# Reshaping a helical minibinder against a DUF2383 protein

The starting design was an 84-residue helical minibinder, modelled with its first and third helices against a DUF2383 domain-containing protein from Phyllobacteriaceae. All structures here were predictions, and all binding outcomes came from scoring them rather than from experiment.

Target sequence: MMMQPPDDPKIKRDERLSELATLQVRHTDAANGYDAGLESANATMDPVLRRLSDMHRDCAEQTARILVAHGGEPDPDGSWLSWVHRSVMVARGMIDGLGADVIPGLIDGEKRVLEQLDRVLEQTHWTDVDRNALIGQRDRIEAEIAELNAMKADTGGATS

Starting binder sequence: PSLKEIYKAIYKLGKTIIELMRKLVEGSPNSEKKAELVEKYAKKMRKEFEEVEKKGLTKENLNKLLDKIEKIAEDFDEEFDKIR

This is the structural model for those sequences.
């Protein structure tokens, strides 16, 4: 009996999807956190938090569709850890409101999502369509970080 | 809100995190070993609040406390998942 090499080598689906599933949770957690922050946001930060929440909801939905297409299961409510991160973000905002600067915390939060997204993109088994969708998420997050950095520089009086 | 009011909110957050840890244990297998894990992190949490109360309620100390709380939750989550 002669063994044929597989055209598409067998891959453990759950190992390949775990980073993507985590990314979906990170997006959901971020959106939920920004929504919670809107309840205590000031007028200056309200549009920033809305935009970040909307972006992460869009990305969470996109990631969930990729998960389902590959047999994965998204978590639309996020994790218990997401509640913790949201609550810490709100508390940092209260502290920074005493000093009037919440932007570094927002940048840090976005960078954590970027780190998870980078782990997903390091995997080589995505189709071009799915990879391009994930790169699009990276581009959106990088644009938001650039915008947040520009806001931070304006309050410091710096020119770039 | 004042630093004291913010601290009270953070204190309630810490208590709620431990309560959620206990609920996670109730819903999963290997509950005895996971209950020991909760106690480990409850002690760490209590120590962090005691340290801040000793050092004083400043903006810097509250931010550091939040860093520690977040780390505690992240570390618990990672160890909890390994006990499957």
């Amino acid at each position: 009996m002669m063994m044929q090499p597989p055209d598409d080598p067998k891959i453990k689906r759950d190992e390949r999807l775990s980073e993507l599933a985590t990314l979906q949770v990170r997006h959901t957690d971020a959106a939920n956190g920004y929504d919670a922050g809107l309840e205590s946001a000031n007028a200056t930060m309200d549009p920033v938090l809305r935009r970040l929440s909307d972006m992460h909801r869009d990305c969470a939905e996109q990631t969930a569709r990729i998960l389902v297409a590959h047999g994965g299961e998204p978590d639309p409510d996020g994790s218990w850890l997401s509640w913790v991160h949201r609550s810490v973000m709100v508390a940092r905002g209260m502290i920074d409101g005493l000093g009037a600067d919440v932007i570094p915390g927002l940048i840090d939060g976005e960078k954590r999502v970027l780190e998870q997204l980078d782990r997903v993109l390091e995997q080589t088994h995505w189709t071009d369509v799915d990879r391009n969708a994930l790169i699009g998420q990276r581009d959106r997050i990088e644009a938001e970080i650039a915008e947040l950095n520009a806001m931070k520089a304006d309050t410091g009086g710096a020119t770039s | 809100p004042s630093l004291k009011e913010i601290y009270k909110a953070i204190y309630k957050l810490g208590k709620t995190i431990i309560e959620l840890m206990r609920k996670l244990v109730e819903g999963s297998p290997n509950s005895e070993k996971k209950a020991e894990l909760v106690e480990k992190y409850a002690k760490k949490m209590r120590k962090e609040f005691e340290e801040v109360e000793k050092k004083g309620l400043t903006k810097e100390n509250l931010n550091k406390l939040l860093d520690k709380i977040e780390k505690i939750a992240e570390d618990f989550d990672e160890e909890f998942d390994k006990i499957r």

The binder lay along a helical stretch of the target running from Trp80 to Ile95. Helix 1 offered mostly hydrophobic side chains, with Leu13, Ile17, Leu20, Met21 and Leu24 gathered around the target's Trp80 and Trp83. Helix 3 was more mixed: its Leu66 rested on the target's Val88, Ala91 and Arg92, while its Glu70 hydrogen-bonded to target His85 and formed salt bridges with target Arg92 and Arg112.

Each variant was built from, and compared with, the best design so far, called the parent. Substitutions always refer to the binder.

## Along helix 3

The first variant combined Leu66Val, Ala73Phe and Glu74Asp, and was predicted to weaken binding. The smaller valine no longer reached target Ala91, and the shorter aspartate only grazed target Leu81 and His85. Phe73 spread onto both of those residues, but the binder's Asp77 lost its hydrogen bond to target Trp80. Shortening, crowding or both may have been responsible, and the parent was kept.

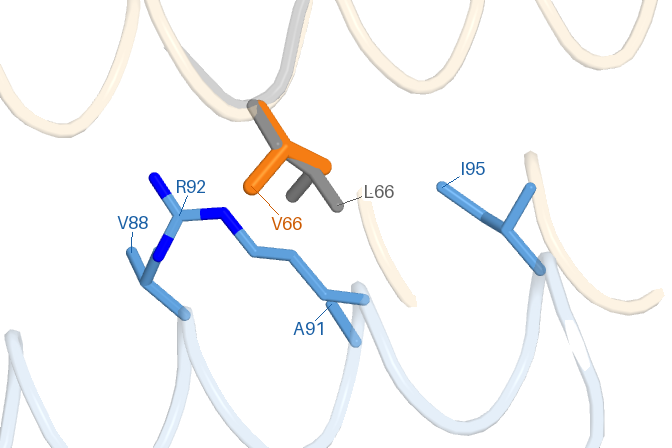
Leu66Val near target Val88, Ala91, Arg92 and Ile95, with the old binder laid onto the new pose; in close-ups the old side chain is gray, the new one orange and the target blue. Throughout, dashed lines are the polar contacts of just the one model drawn; the description keeps to bonds found in a majority of the models.

Ala73Ile, Glu74Ile and Asp77Asn together left predicted binding about the same, so they were not adopted. Ile73 touched target Trp80 and Val84 as alanine had, Asn77 preserved the hydrogen bond to Trp80, and Ile74 turned to target Arg112. The binder's Glu78 gained a salt bridge to target Arg119 while Glu70 lost its bridge to Arg112, so gains and losses may have cancelled.

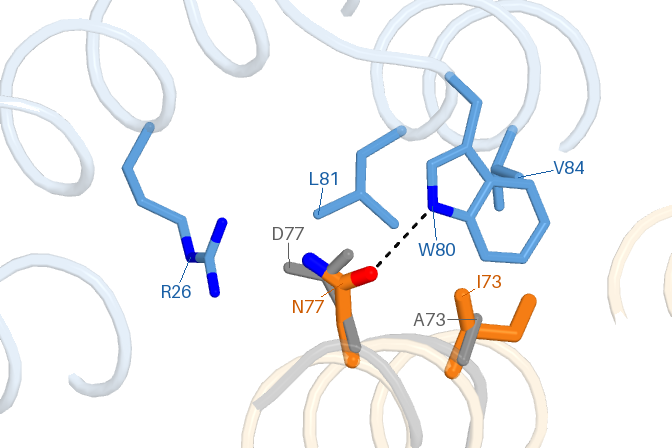
Ala73Ile and Asp77Asn with target Arg26, Trp80, Leu81 and Val84, the old binder laid onto the new pose.

Lys59Gln made no appreciable difference to the score, and the parent stayed. Glutamine lay against target Ile95 just as lysine had, which suggested that this contact needed the side chain's carbon stem more than its charge.

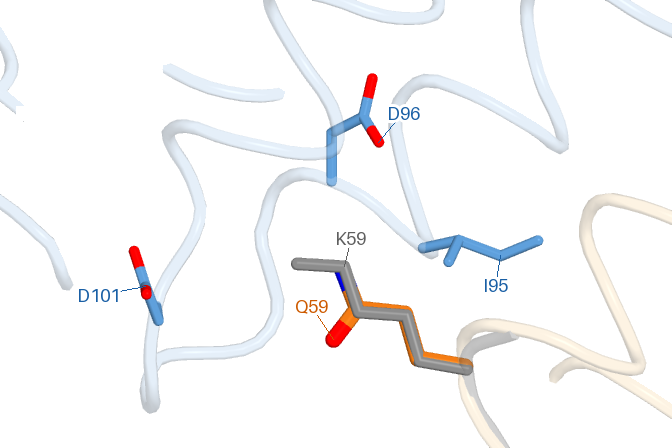
Lys59Gln beside target Ile95, Asp96 and Asp101, the old binder laid onto the new pose.

A variant with Asp67Asn, Ala73Met and Lys82Arg was predicted to stabilize the complex and became the parent. Asn67 replaced a salt bridge to target Arg92 with a hydrogen bond. Met73 kept alanine's partners, target Trp80 and Val84, and its long, flexible chain plausibly filled the space between them better. Position 82 had no lasting target contact before or after, and the binder's Ile17 gained one with target Trp83. No single substitution could be credited.

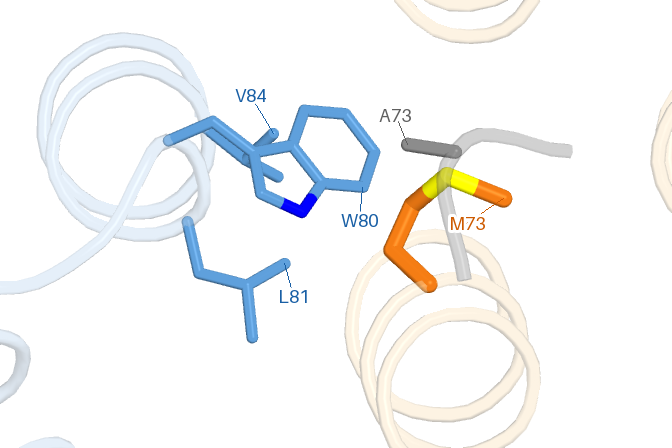
Ala73Met among target Trp80, Leu81 and Val84.

## Both helices and the face around target His85

Leu20Met, Asn63Ala and Leu66Gln were expected to hurt considerably, and were discarded. Met20 reached more of the target, including Pro5 and Pro6, but Ala63 and the neighbouring binder residue Leu62 both let go of target Ile95. Gln66 kept leucine's partners while setting a polar amide against target Val88 and Ala91. Those residues offer no side-chain hydrogen bonds in return for the water an amide sheds, a likely contributor to the loss.

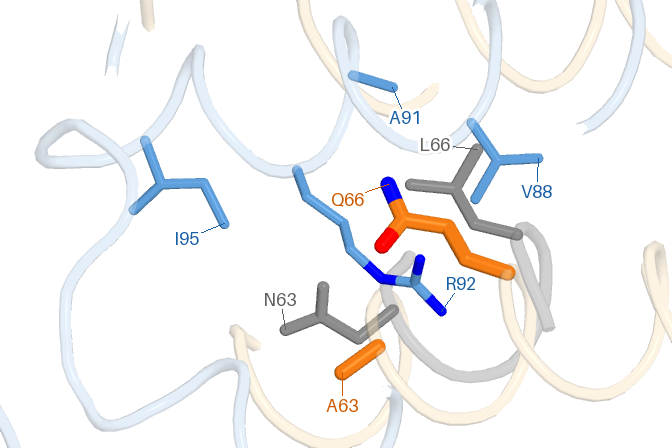
Leu66Gln and Asn63Ala facing target Val88, Ala91, Arg92 and Ile95.

With Ile17Tyr and Glu70Trp, the variant was far inferior by the score and was dropped. In the parent, Ile17 nestled among target Trp80, Trp83 and Val84, and Glu70 linked target His85 and Arg92. Large rings at both sites may have kept the helices from seating, but the pose was too uncertain for new contacts to be read.

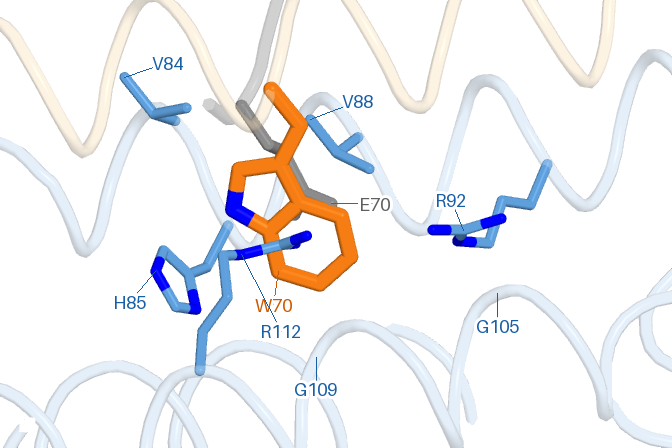
Glu70Trp with target His85, Val88, Arg92 and Arg112.

Phe76Leu alone was predicted to destabilize the complex, so phenylalanine stayed. Its ring had leaned on target Trp80, whereas leucine made no stable target contact, and the binder's Leu24 lost Trp80 too. The broad aromatic side chain apparently helped hold together the cluster around that tryptophan.

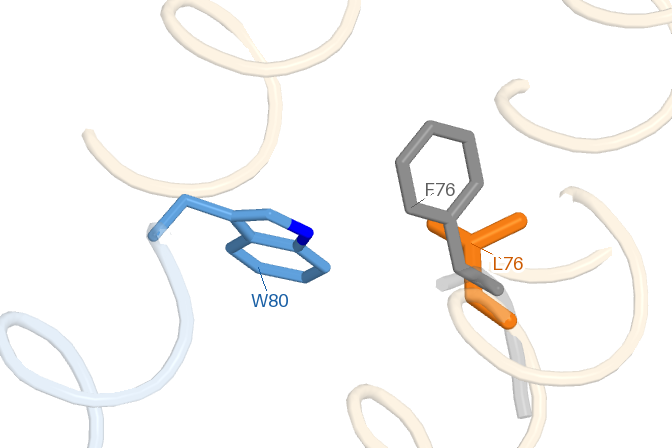
Phe76Leu next to target Trp80.

Combining Asn67Trp, Glu70Leu and Phe76Lys was predicted to weaken binding sharply, and none was retained. Trp67 touched target Gly105 instead of hydrogen-bonding to Arg92. Leu70 still met target His85 but could form neither the hydrogen bond nor the salt bridge that glutamate had, and Lys76 scarcely reached target Trp80. The variant had put nonpolar groups where the target offered polar partners, and a charge where it offered a ring.

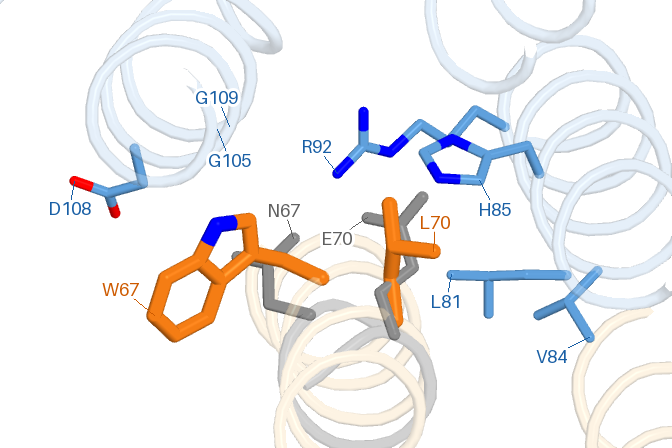
Glu70Leu and Asn67Trp near target His85, Arg92, Gly105 and Asp108.

Lys59Glu, Glu74Asp and Arg82Ile proved inferior by the score and were set aside. In this parent, Lys59 formed a salt bridge with target Asp96, which reversing the charge removed. Asp74 still paired with target Arg112 but no longer lay against it or His85, while position 82 stayed out of contact. Either the charge reversal or the shorter reach could have accounted for the decline.

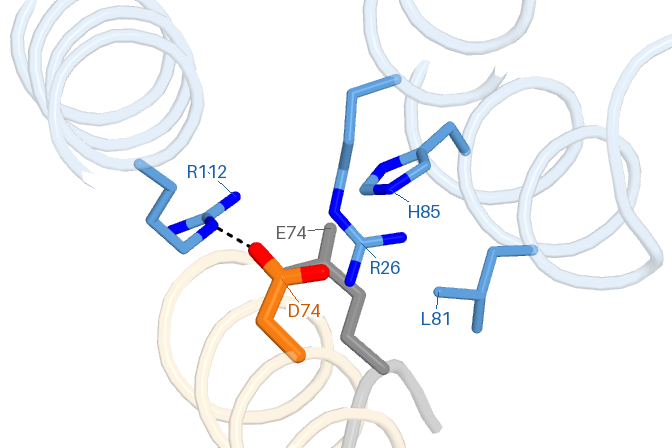
Glu74Asp with target Arg26, Leu81, His85 and Arg112.

The combination of Leu13Gly, Glu70Tyr and Phe76Leu was predicted to destabilize the complex severely and was rejected. No reliable pose emerged, so only the parent's contacts offered clues. Glycine removed a side chain that had covered target Trp83 and Ser87, and it also tends to loosen helices. Tyrosine took away the charge facing target Arg92, and Phe76Leu had already scored lower alone.

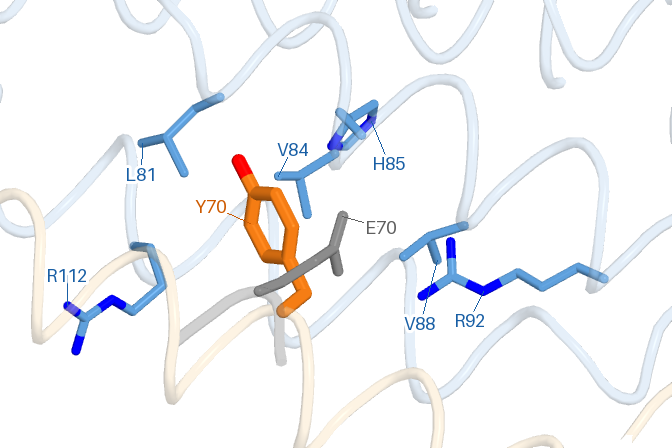
Glu70Tyr near target His85, Val88, Arg92 and Arg112.

## Facing the target's arginines

On its own, Glu70Lys was expected to hurt, and the parent was unchanged. Glutamate's hydrogen bond to target His85 and salt bridge to Arg92 gave way to a positive charge close to that arginine. The binder's Asp75 and Glu78 found salt bridges with target Arg112 and Arg26, respectively, but these evidently did not compensate. This single substitution gave the clearest evidence that the site favored an acid.

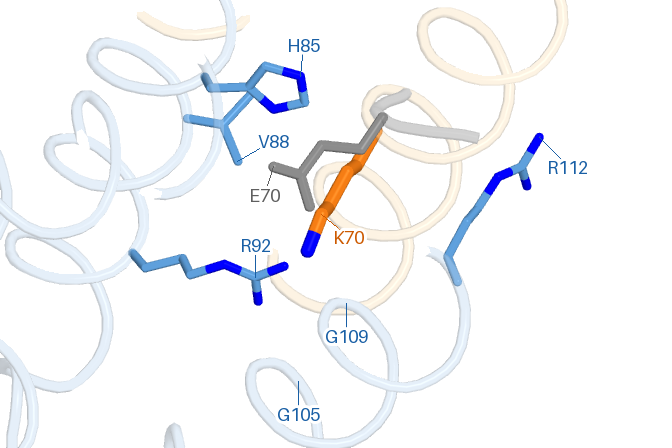
Glu70Lys beside target His85, Val88, Arg92 and Arg112.

Asn67Leu was predicted to weaken binding and was not kept. Leucine is close to asparagine in size but has no side-chain oxygen to accept a hydrogen bond from target Arg92. It only brushed that residue and Gly105, so it seemed to gain little packing in exchange.

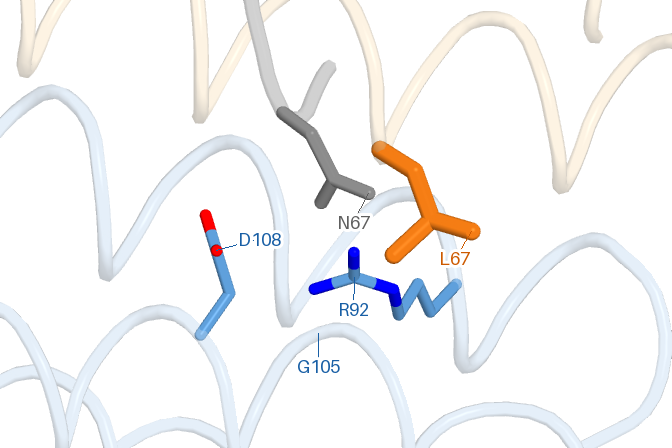
Asn67Leu near target Arg92, Gly105 and Asp108.

For Glu70Trp, Glu74Trp and Phe76Met, the prediction was a less stable complex, and the parent remained. Trp70 kept a hydrogen bond to target His85, and Trp74 lay against target Arg26, His85 and Arg112, but both glutamates' salt bridges were gone. Met76 hardly met target Trp80, and the binder's Leu24 again lost it. Added aromatic surface, even with new bridges from the binder's Asp75 and Glu78 to Arg112, apparently fell short of replacing these interactions.

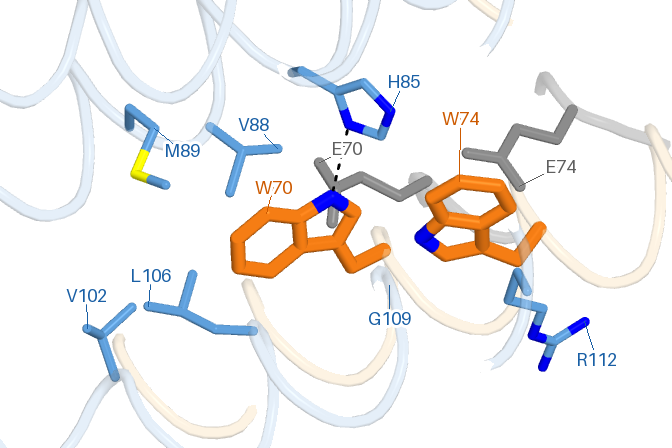
Glu70Trp and Glu74Trp among target His85, Val88, Met89 and Arg112.

## Around target Ile95 and Trp83

Leu66Met was predicted to strengthen binding and was carried forward. Methionine kept leucine's contacts with target Val88, Ala91 and Arg92 and extended to Ile95. The binder's Ile10 also reached Ile95, although Asn63 lost it and Ile17 lost target Val84. A longer chain that remained nonpolar probably suited this patch in this parent.

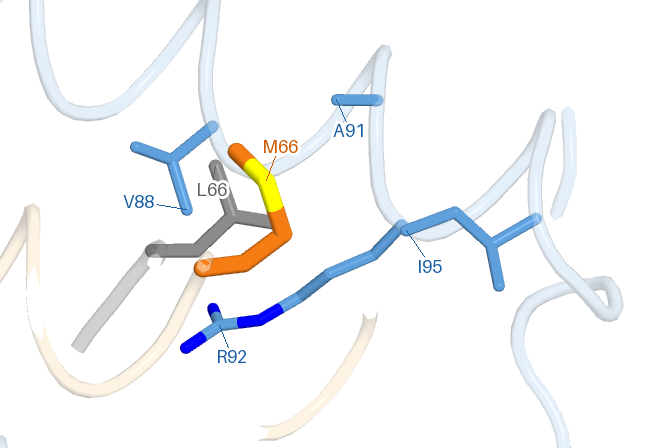
Leu66Met against target Val88, Ala91, Arg92 and Ile95.

Ile17Leu, Leu20Tyr and Glu70Trp together scored far below the parent and went no further. Leu17 picked up target Val84, but Tyr20 held only Trp80 of the two target tryptophans, and the binder's Met21 slipped off Trp80. Trp70 rested on target His85 and Val88 without glutamate's hydrogen bond or salt bridge. Losing those polar links was a plausible cause, perhaps compounded by the bulk of Tyr20.

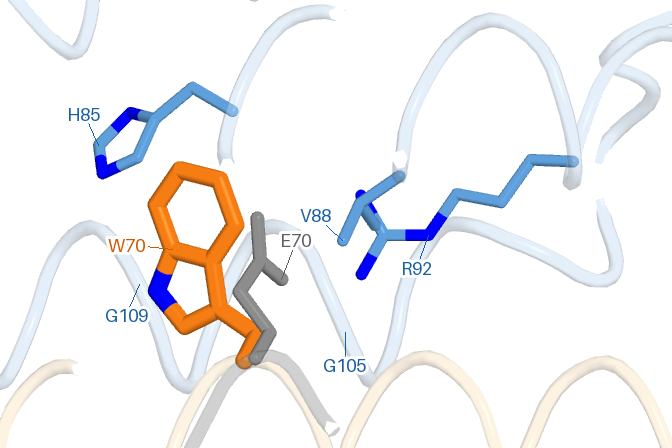
Glu70Trp with target His85, Val88, Arg92 and Gly105.

Pairing Leu20Met with Asn63Phe was expected to help, and this variant became the parent. Asn63 had only skimmed target Ile95 and Asp96, whereas phenylalanine settled against target Arg92, Ile95, Asp101 and Val102. Met20 kept leucine's partners, target Trp80 and Trp83. The newly covered patch was an attractive explanation, though the substitutions were not separated. Leu20Met had also appeared in a much lower-scoring variant, showing how little a combination can reveal about one member.

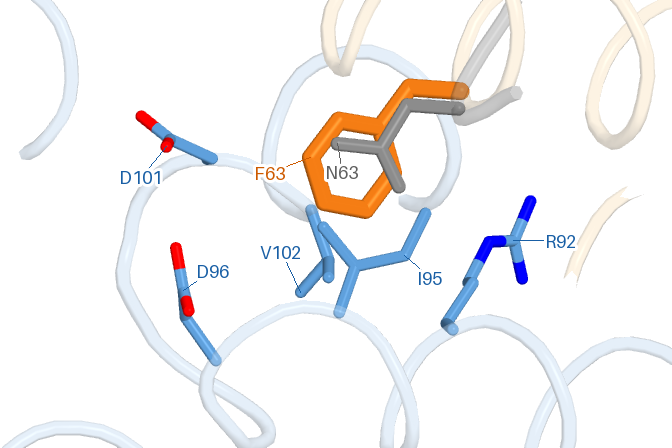
Asn63Phe among target Arg92, Ile95, Asp101 and Val102.

Phe63Trp with Glu74Gln was predicted to weaken binding greatly, leaving the parent in place. Trp63 had the same partners as phenylalanine, but the binder's Leu62 lost target Ile95, possibly nudged away by the larger ring. Neutral Gln74 gave up a hydrogen bond to target His85 and a salt bridge to Arg112, and the binder's Lys71 now sat near that like-charged arginine. Fit and charge may both have contributed.

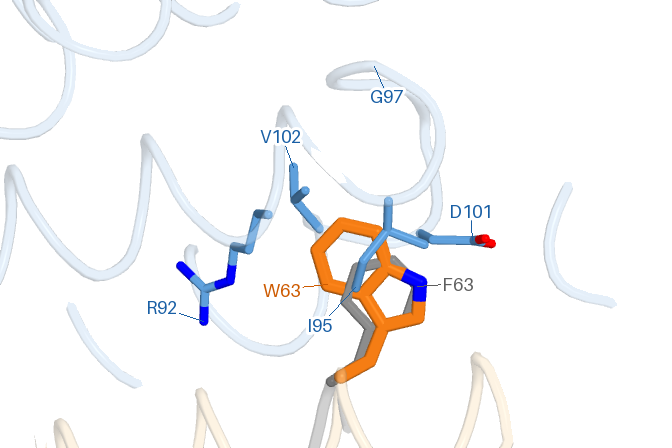
Phe63Trp near target Arg92, Ile95, Asp101 and Val102.

The variant carrying Leu13Ile, Lys23Glu and Met66Leu was superior by the score and was adopted. Ile13 still covered target Trp83 and Ser87, and position 23 had no persistent target contact in either form. Leu66 matched the contacts of Met66, which in this parent no longer reached target Ile95. Elsewhere, the binder's Met21 regained target Trp80, Lys59 regained Asp96, and Glu70 bridged to Arg112 again. The substituted residues' own contacts did not explain the gain.

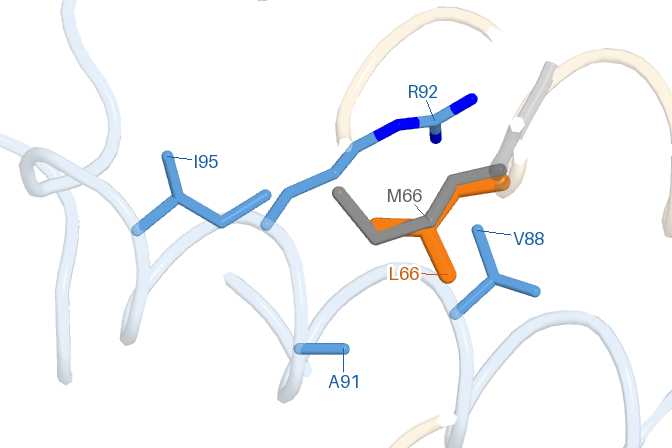
Met66Leu against target Val88, Ala91, Arg92 and Ile95.

## The interface as a whole

That variant was the best overall, far superior to the start by the score and with a confidently predicted interface. It carried Leu13Ile, Leu20Met, Lys23Glu, Asn63Phe, Asp67Asn, Ala73Met and Lys82Arg, with position 66 back at leucine.

Final binder sequence: PSLKEIYKAIYKIGKTIIEMMRELVEGSPNSEKKAELVEKYAKKMRKEFEEVEKKGLTKENLFKLLNKIEKIMEDFDEEFDRIR

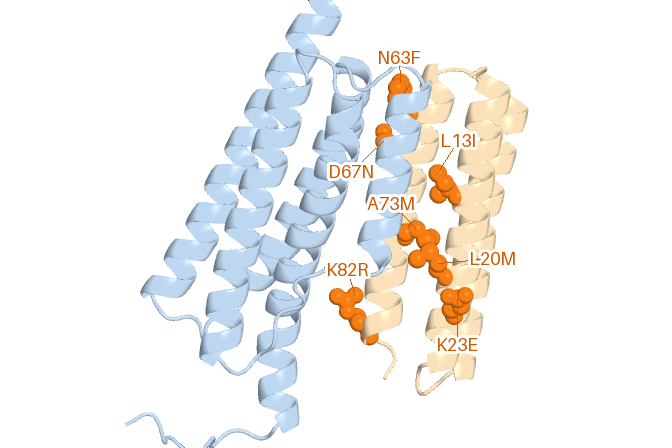
The whole final complex, with the target pale blue, the binder pale orange and the side chains that differ from the start as orange spheres.

The predictions favored hydrophobic cover at both ends of the site. Around target Trp80, Trp83 and Val84, this came from the binder's Ile13, Ile17, Met20, Met21, Leu24, Met73 and Phe76, with the ring at 76 preferred to leucine and Asp77 hydrogen-bonding to Trp80. Toward target Val88, Ala91 and Ile95, they favored leucine or methionine at binder position 66, and the best designs had phenylalanine at 63.

Along the target's basic flank, they favored polar partners on the binder: Asn67 for Arg92, Glu70 for His85, Arg92 and Arg112, and Glu74 for His85, Arg26 and Arg112, although one variant with Ile74 held level. Binder Glu78 and Lys59 added peripheral salt bridges.

The clearest things to avoid were a positive charge at binder position 70, leucine at 67 and loss of the ring at 76. Every replacement of Glu70 came with weaker predicted binding. Valine or glutamine at 66, glycine at 13, tyrosine at 17 or 20 and tryptophan at 63 appeared only in lower-scoring combinations, so the predictions counted against them less directly.